The target is a bacterial co-chaperone DjlA N-terminal domain-containing protein.

Target sequence: MIGWLEALKNRLEQERVVRLVANDAALTAELLLLFRVILADGEVEERELEAFRRVCRESFGIEPDAMDGVYRYLQDFAYETSASQATSVFADLPIERRQTLLDHMIEIAGADRDIDPREEKFVKRVADMLDFEIKSNEAG

Starting minibinder: MSLRERALAEMLAHLMFASDEDAEEAFDAYDEVRNAPEEELEEAYEHLLDVLEEVLERYKERRRQ

Every structure and binding verdict here is a computed prediction, not a measurement.

Round 1. What does Y30F do to the binding of the starting design, our template?

Result: Predicted binding is unaltered, so the template stays. Either ring, on the binder's second helix, rests against target Met129, suggesting that the hydroxyl adds little.

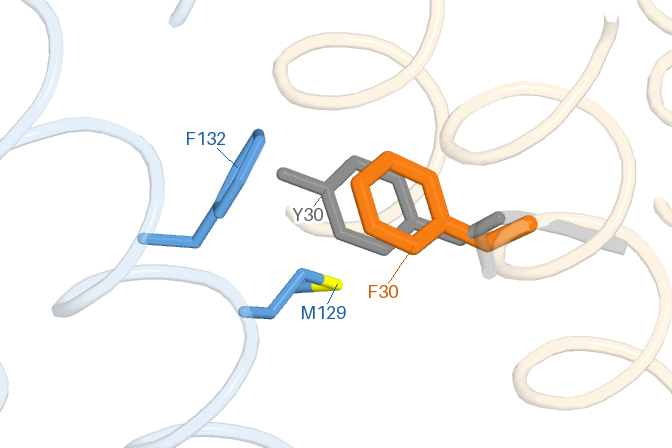
Y30F beside target Met129 and Phe132, with the old side chain gray, the new one orange and target residues blue. Dashes in these pictures mark polar contacts in a single prediction; only those that persist from model to model count as bonds in the text.

Round 2. Are A9I, E24D and L56Y together an improvement or a regression?

Result: A predicted improvement, and this becomes the template. On the binder's first helix, Ile9 reaches target Phe90 as well as Ala91. On the second, the shorter Asp24 keeps a salt bridge to target Lys121 but gives up Arg125. On the third, Tyr56 retains target Ala83, adds Ser82 and hydrogen-bonds to the Thr81 backbone. Binder Glu5 also pairs with target Arg98. No substitution can be credited individually.

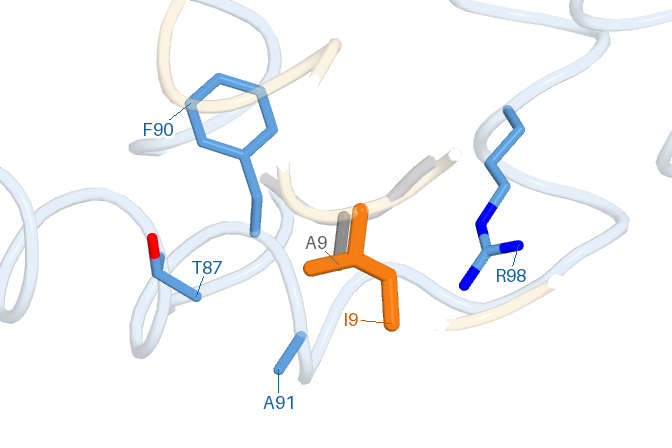
A9I among target Thr87, Phe90, Ala91 and Arg98.

Round 3. Suppose you might order D20I: does it bind better or worse than the template?

Result: Much worse; predicted binding drops steeply. Binder Asp20, at the start of the second helix, forms salt bridges with target Arg36 and Arg118. Isoleucine cannot pair with either, a plausible cause, though the variant cannot be placed reliably on the target.

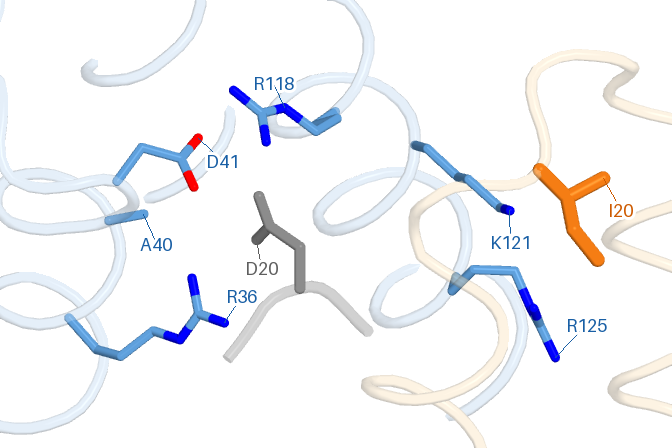
D20I overlaid on the template's pose, near target Arg36 and Arg118.

Round 4. Which tag fits Y56F: better, worse or tie?

Result: A predicted tie, so the binder keeps Tyr56. Phenylalanine still lies against target Ser82 and Ala83, and the lost hydrogen bond to the Thr81 backbone appears dispensable.

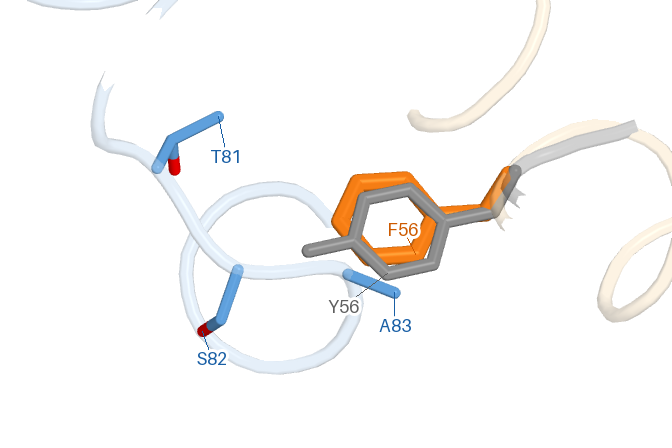
Y56F beside target Thr81, Ser82 and Ala83.

Round 5. What is the consequence of I9F for binding?

Result: Reduced binding is predicted. The ring keeps target Ala91 but trades Phe90 for Arg98. A compact, branched side chain may fit this hydrophobic spot better.

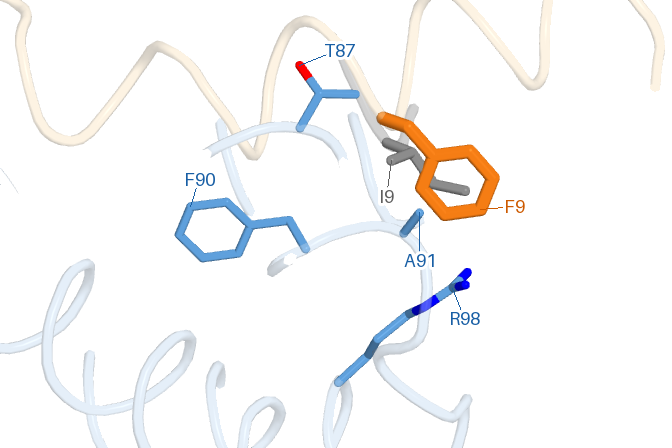
I9F near target Phe90, Ala91 and Arg98.

Round 6. Is combining I9F, D20F, R34Q and R63F a step forward or back?

Result: A large predicted regression. Binder Phe20 finds new neighbours, including target Ala40 and Phe122, but forfeits the arginine salt bridges. Binder Gln34 loses the bonds to target Asp128, and binder Phe63 lets go of target Tyr79. I9F is already unfavorable alone, although here it retains target Phe90. The lost polar contacts probably add to the cost.

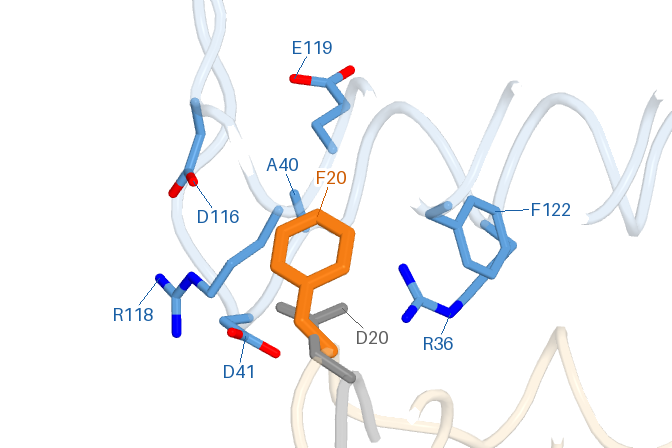
D20F among target Arg36, Ala40, Asp41, Arg118 and Phe122.

Round 7. Would a variant with L8Y, L15R and Y56H bind better or worse?

Result: Far worse, by prediction. In the template, binder Leu8 touches target Arg98, Met129 and Glu133, binder Leu15 meets target Phe122, and binder Tyr56 covers target Ser82 and Ala83. A positive charge at binder position 15, close to target Arg36, could be unwelcome, but no dependable placement emerges and the cause stays open.

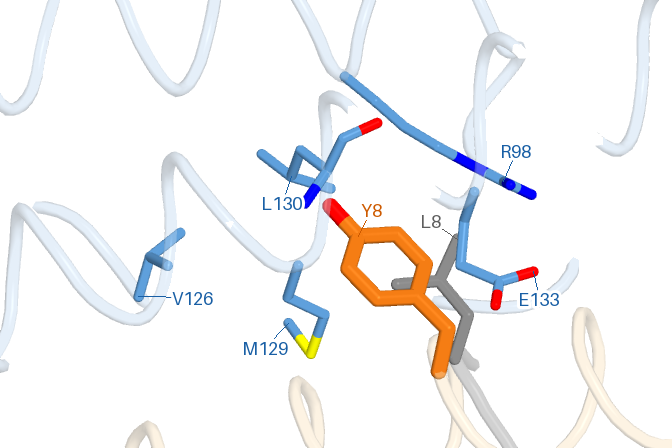
L8Y overlaid on the template's pose, near target Arg98, Met129 and Glu133.

Round 8. How would you tag R34E: better, worse or tie?

Result: Worse, by a wide predicted margin. Arg34, on the binder's second helix, engages both the carboxylate and the backbone of target Asp128. Glutamate holds no lasting contact, and the binder sits differently, consistent with attraction turning into repulsion.

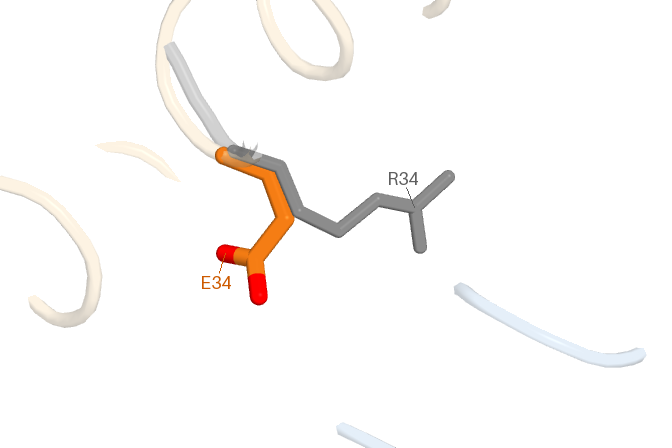
R34E, with the old binder overlaid on the new pose and no target residue near enough to draw.

Round 9. How do E5Y, L8E and L15M together affect binding?

Result: Modelled binding is reduced. Binder Tyr5 replaces a salt bridge to target Arg98 with a hydrogen bond and packing. Binder Glu8 brings a negative charge close to target Glu133, while binder Met15 keeps leucine's contacts. The salt bridge from binder Asp28 to target Arg125 also disappears. Poorer charge matching is a reasonable guess, but no substitution is isolated.

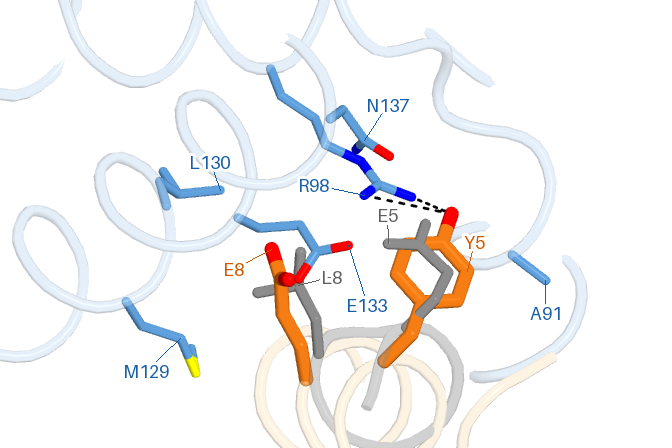
L8E and E5Y near target Arg98, Met129 and Glu133.

Round 10. Is M11V an improvement or a regression over the template, still the design from round 2?

Result: A predicted improvement, and it is carried forward. Valine on the first helix touches target Met129 just as methionine does, and binder Leu15 gains contact with target Leu33. The smaller side chain may let the helix settle more snugly.

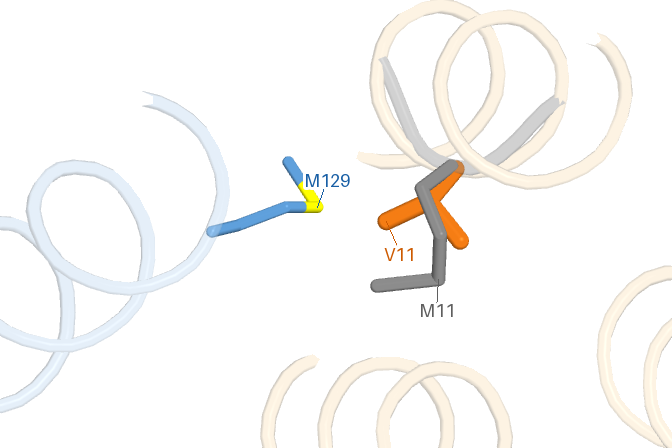
M11V beside target Met129.

Round 11. If you order E5Q, should you expect better or worse binding?

Result: Worse; computed binding drops. Binder Glu5 pairs with target Arg98, whereas neutral glutamine finds no stable partner. The salt bridge seems to outweigh any repulsion from nearby target Glu133.

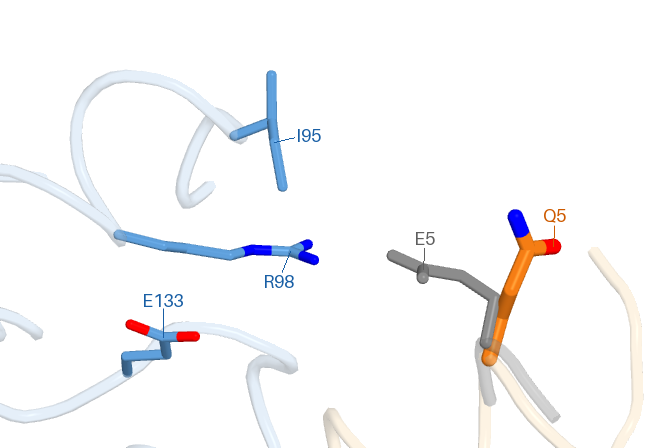
E5Q near target Ile95, Arg98 and Glu133.

Round 12. Better, worse or tie: where does L8I fall?

Result: Better in the prediction, so Ile8 joins the template. It keeps target Met129 and no longer touches Glu133, while binder Leu12 loses target Leu130. These contacts do not readily explain the gain.

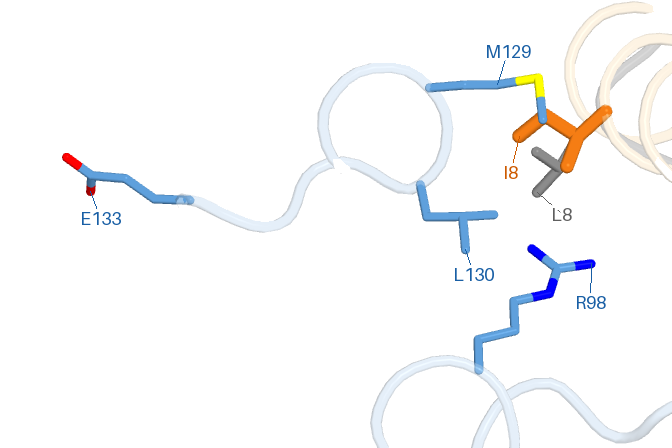
L8I near target Met129, Leu130 and Glu133.

Round 13. What does Y30F do to binding in this updated template?

Result: Predicted binding is unaltered, and the template stays. Both rings again lean on target Met129, so the hydroxyl still seems unimportant.

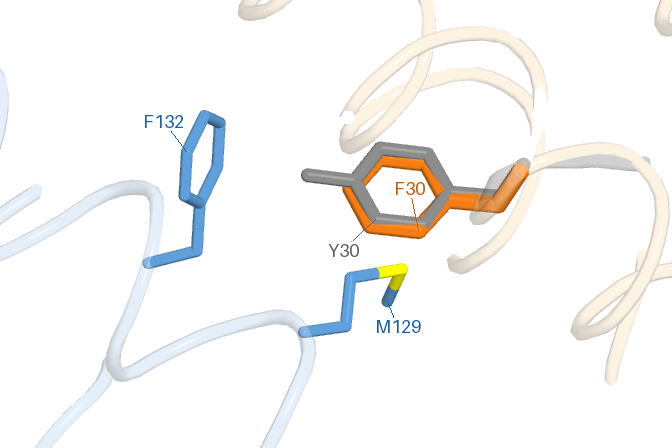
Y30F next to target Met129 and Phe132.

Round 14. Does R63W improve on the template or fall behind it?

Result: A predicted regression. Arg63, on the binder's third helix, lies against target Tyr79 and hydrogen-bonds to its backbone. Tryptophan preserves only the packing, which suggests that the polar contact matters.

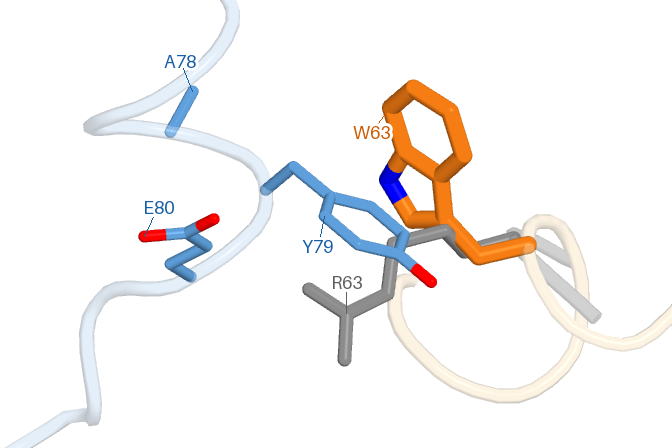
R63W beside target Ala78, Tyr79 and Glu80.

Round 15. Would ordering M16I, F17W, E25R and Y30F together get you a better or worse binder?

Result: Better; predicted binding improves, and all four enter the template. Binder Ile16 keeps target Leu32 and Phe77 and exchanges Ala78 for Phe90. Binder Trp17, whose ring has an NH that phenylalanine lacks, hydrogen-bonds to the target Ala78 backbone and nestles against Ala78, Ala83 and Ala86. Binder Tyr59 loses its own bond to that backbone. Binder position 25 has no lasting target contact either way, and Y30F ties alone, so the first-helix pair is the likeliest source, though this is unproven.

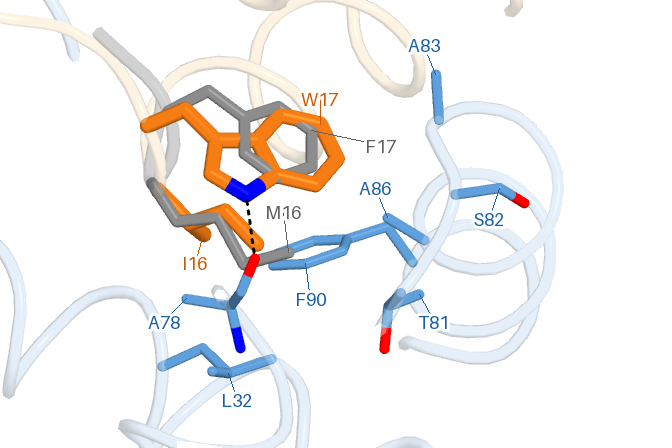
M16I and F17W among target Leu32, Ala78, Ala83, Ala86 and Phe90.

Round 16. Does Y59L earn the tag better, worse or tie?

Result: Worse, as modelled. Tyr59 on the binder's third helix covers target Ala78 and Tyr79, while leucine only grazes Ala78. Binder Trp17 also loses its hydrogen bond, and new contacts with target Glu80 and Thr81 apparently fail to compensate.

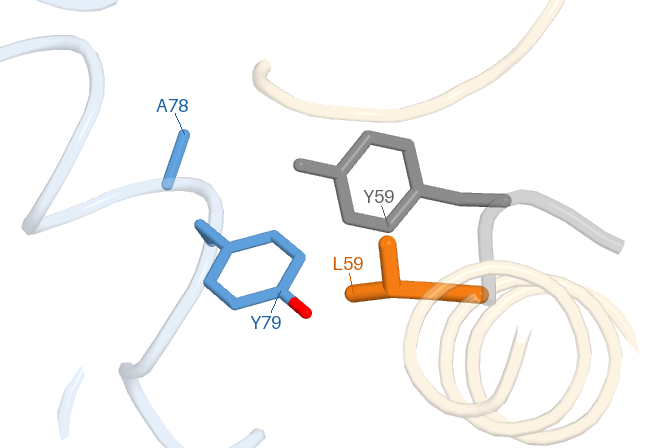
Y59L beside target Ala78 and Tyr79.

Round 17. How would you sum up the effect of F27I on binding?

Result: Predicted binding is reduced. Phe27, on the binder's second helix, spans target Phe122, Arg125, Val126 and Met129. Isoleucine reaches only Arg125, so this largely hydrophobic patch appears to need the breadth of a ring.

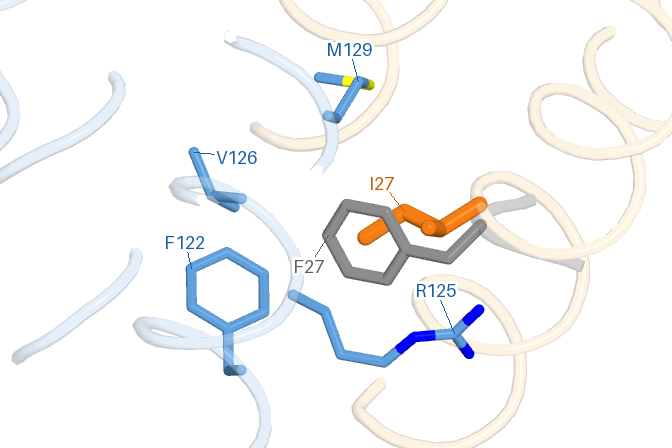
F27I among target Phe122, Arg125, Val126 and Met129.

The best design is the template from round 15, predicted to bind far better than the start, with a confidently modelled interface. It carries L8I, A9I, M11V, M16I, F17W, E24D, E25R, Y30F and L56Y.

Final sequence: MSLRERAIIEVLAHLIWASDEDADRAFDAFDEVRNAPEEELEEAYEHLLDVLEEVYERYKERRRQ

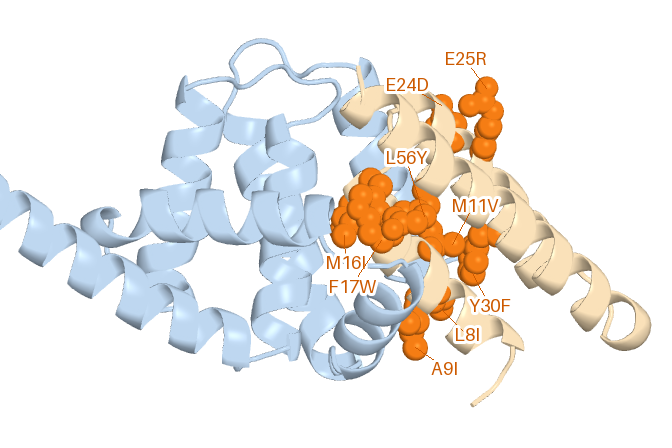
The final complex, with the target pale blue, the binder pale orange and side chains that differ from the start as orange spheres.

For this target, the predictions favor a hydrophobic centre bordered by matched charges. On the binder's first helix, that means aliphatic side chains at Ile8, Ile9, Val11, Leu12, Leu15 and Ile16, facing target Leu32, Leu33, Phe77, Phe90, Phe122 and Met129. Aromatic rings suit binder position 27, over target Phe122 and Val126, and binder positions 17 and 59, around target Ala78. Tyrosine and phenylalanine serve about equally at binder positions 30 and 56.

Around the edge, the predictions favor binder Glu5 against target Arg98, binder Asp20 between target Arg36 and Arg118, binder Arg34 against target Asp128, and binder Arg63 at the target Tyr79 backbone. They argue against removing or reversing those charges, putting phenylalanine at binder position 9, or replacing the binder's rings at 27 and 59 with smaller aliphatic side chains.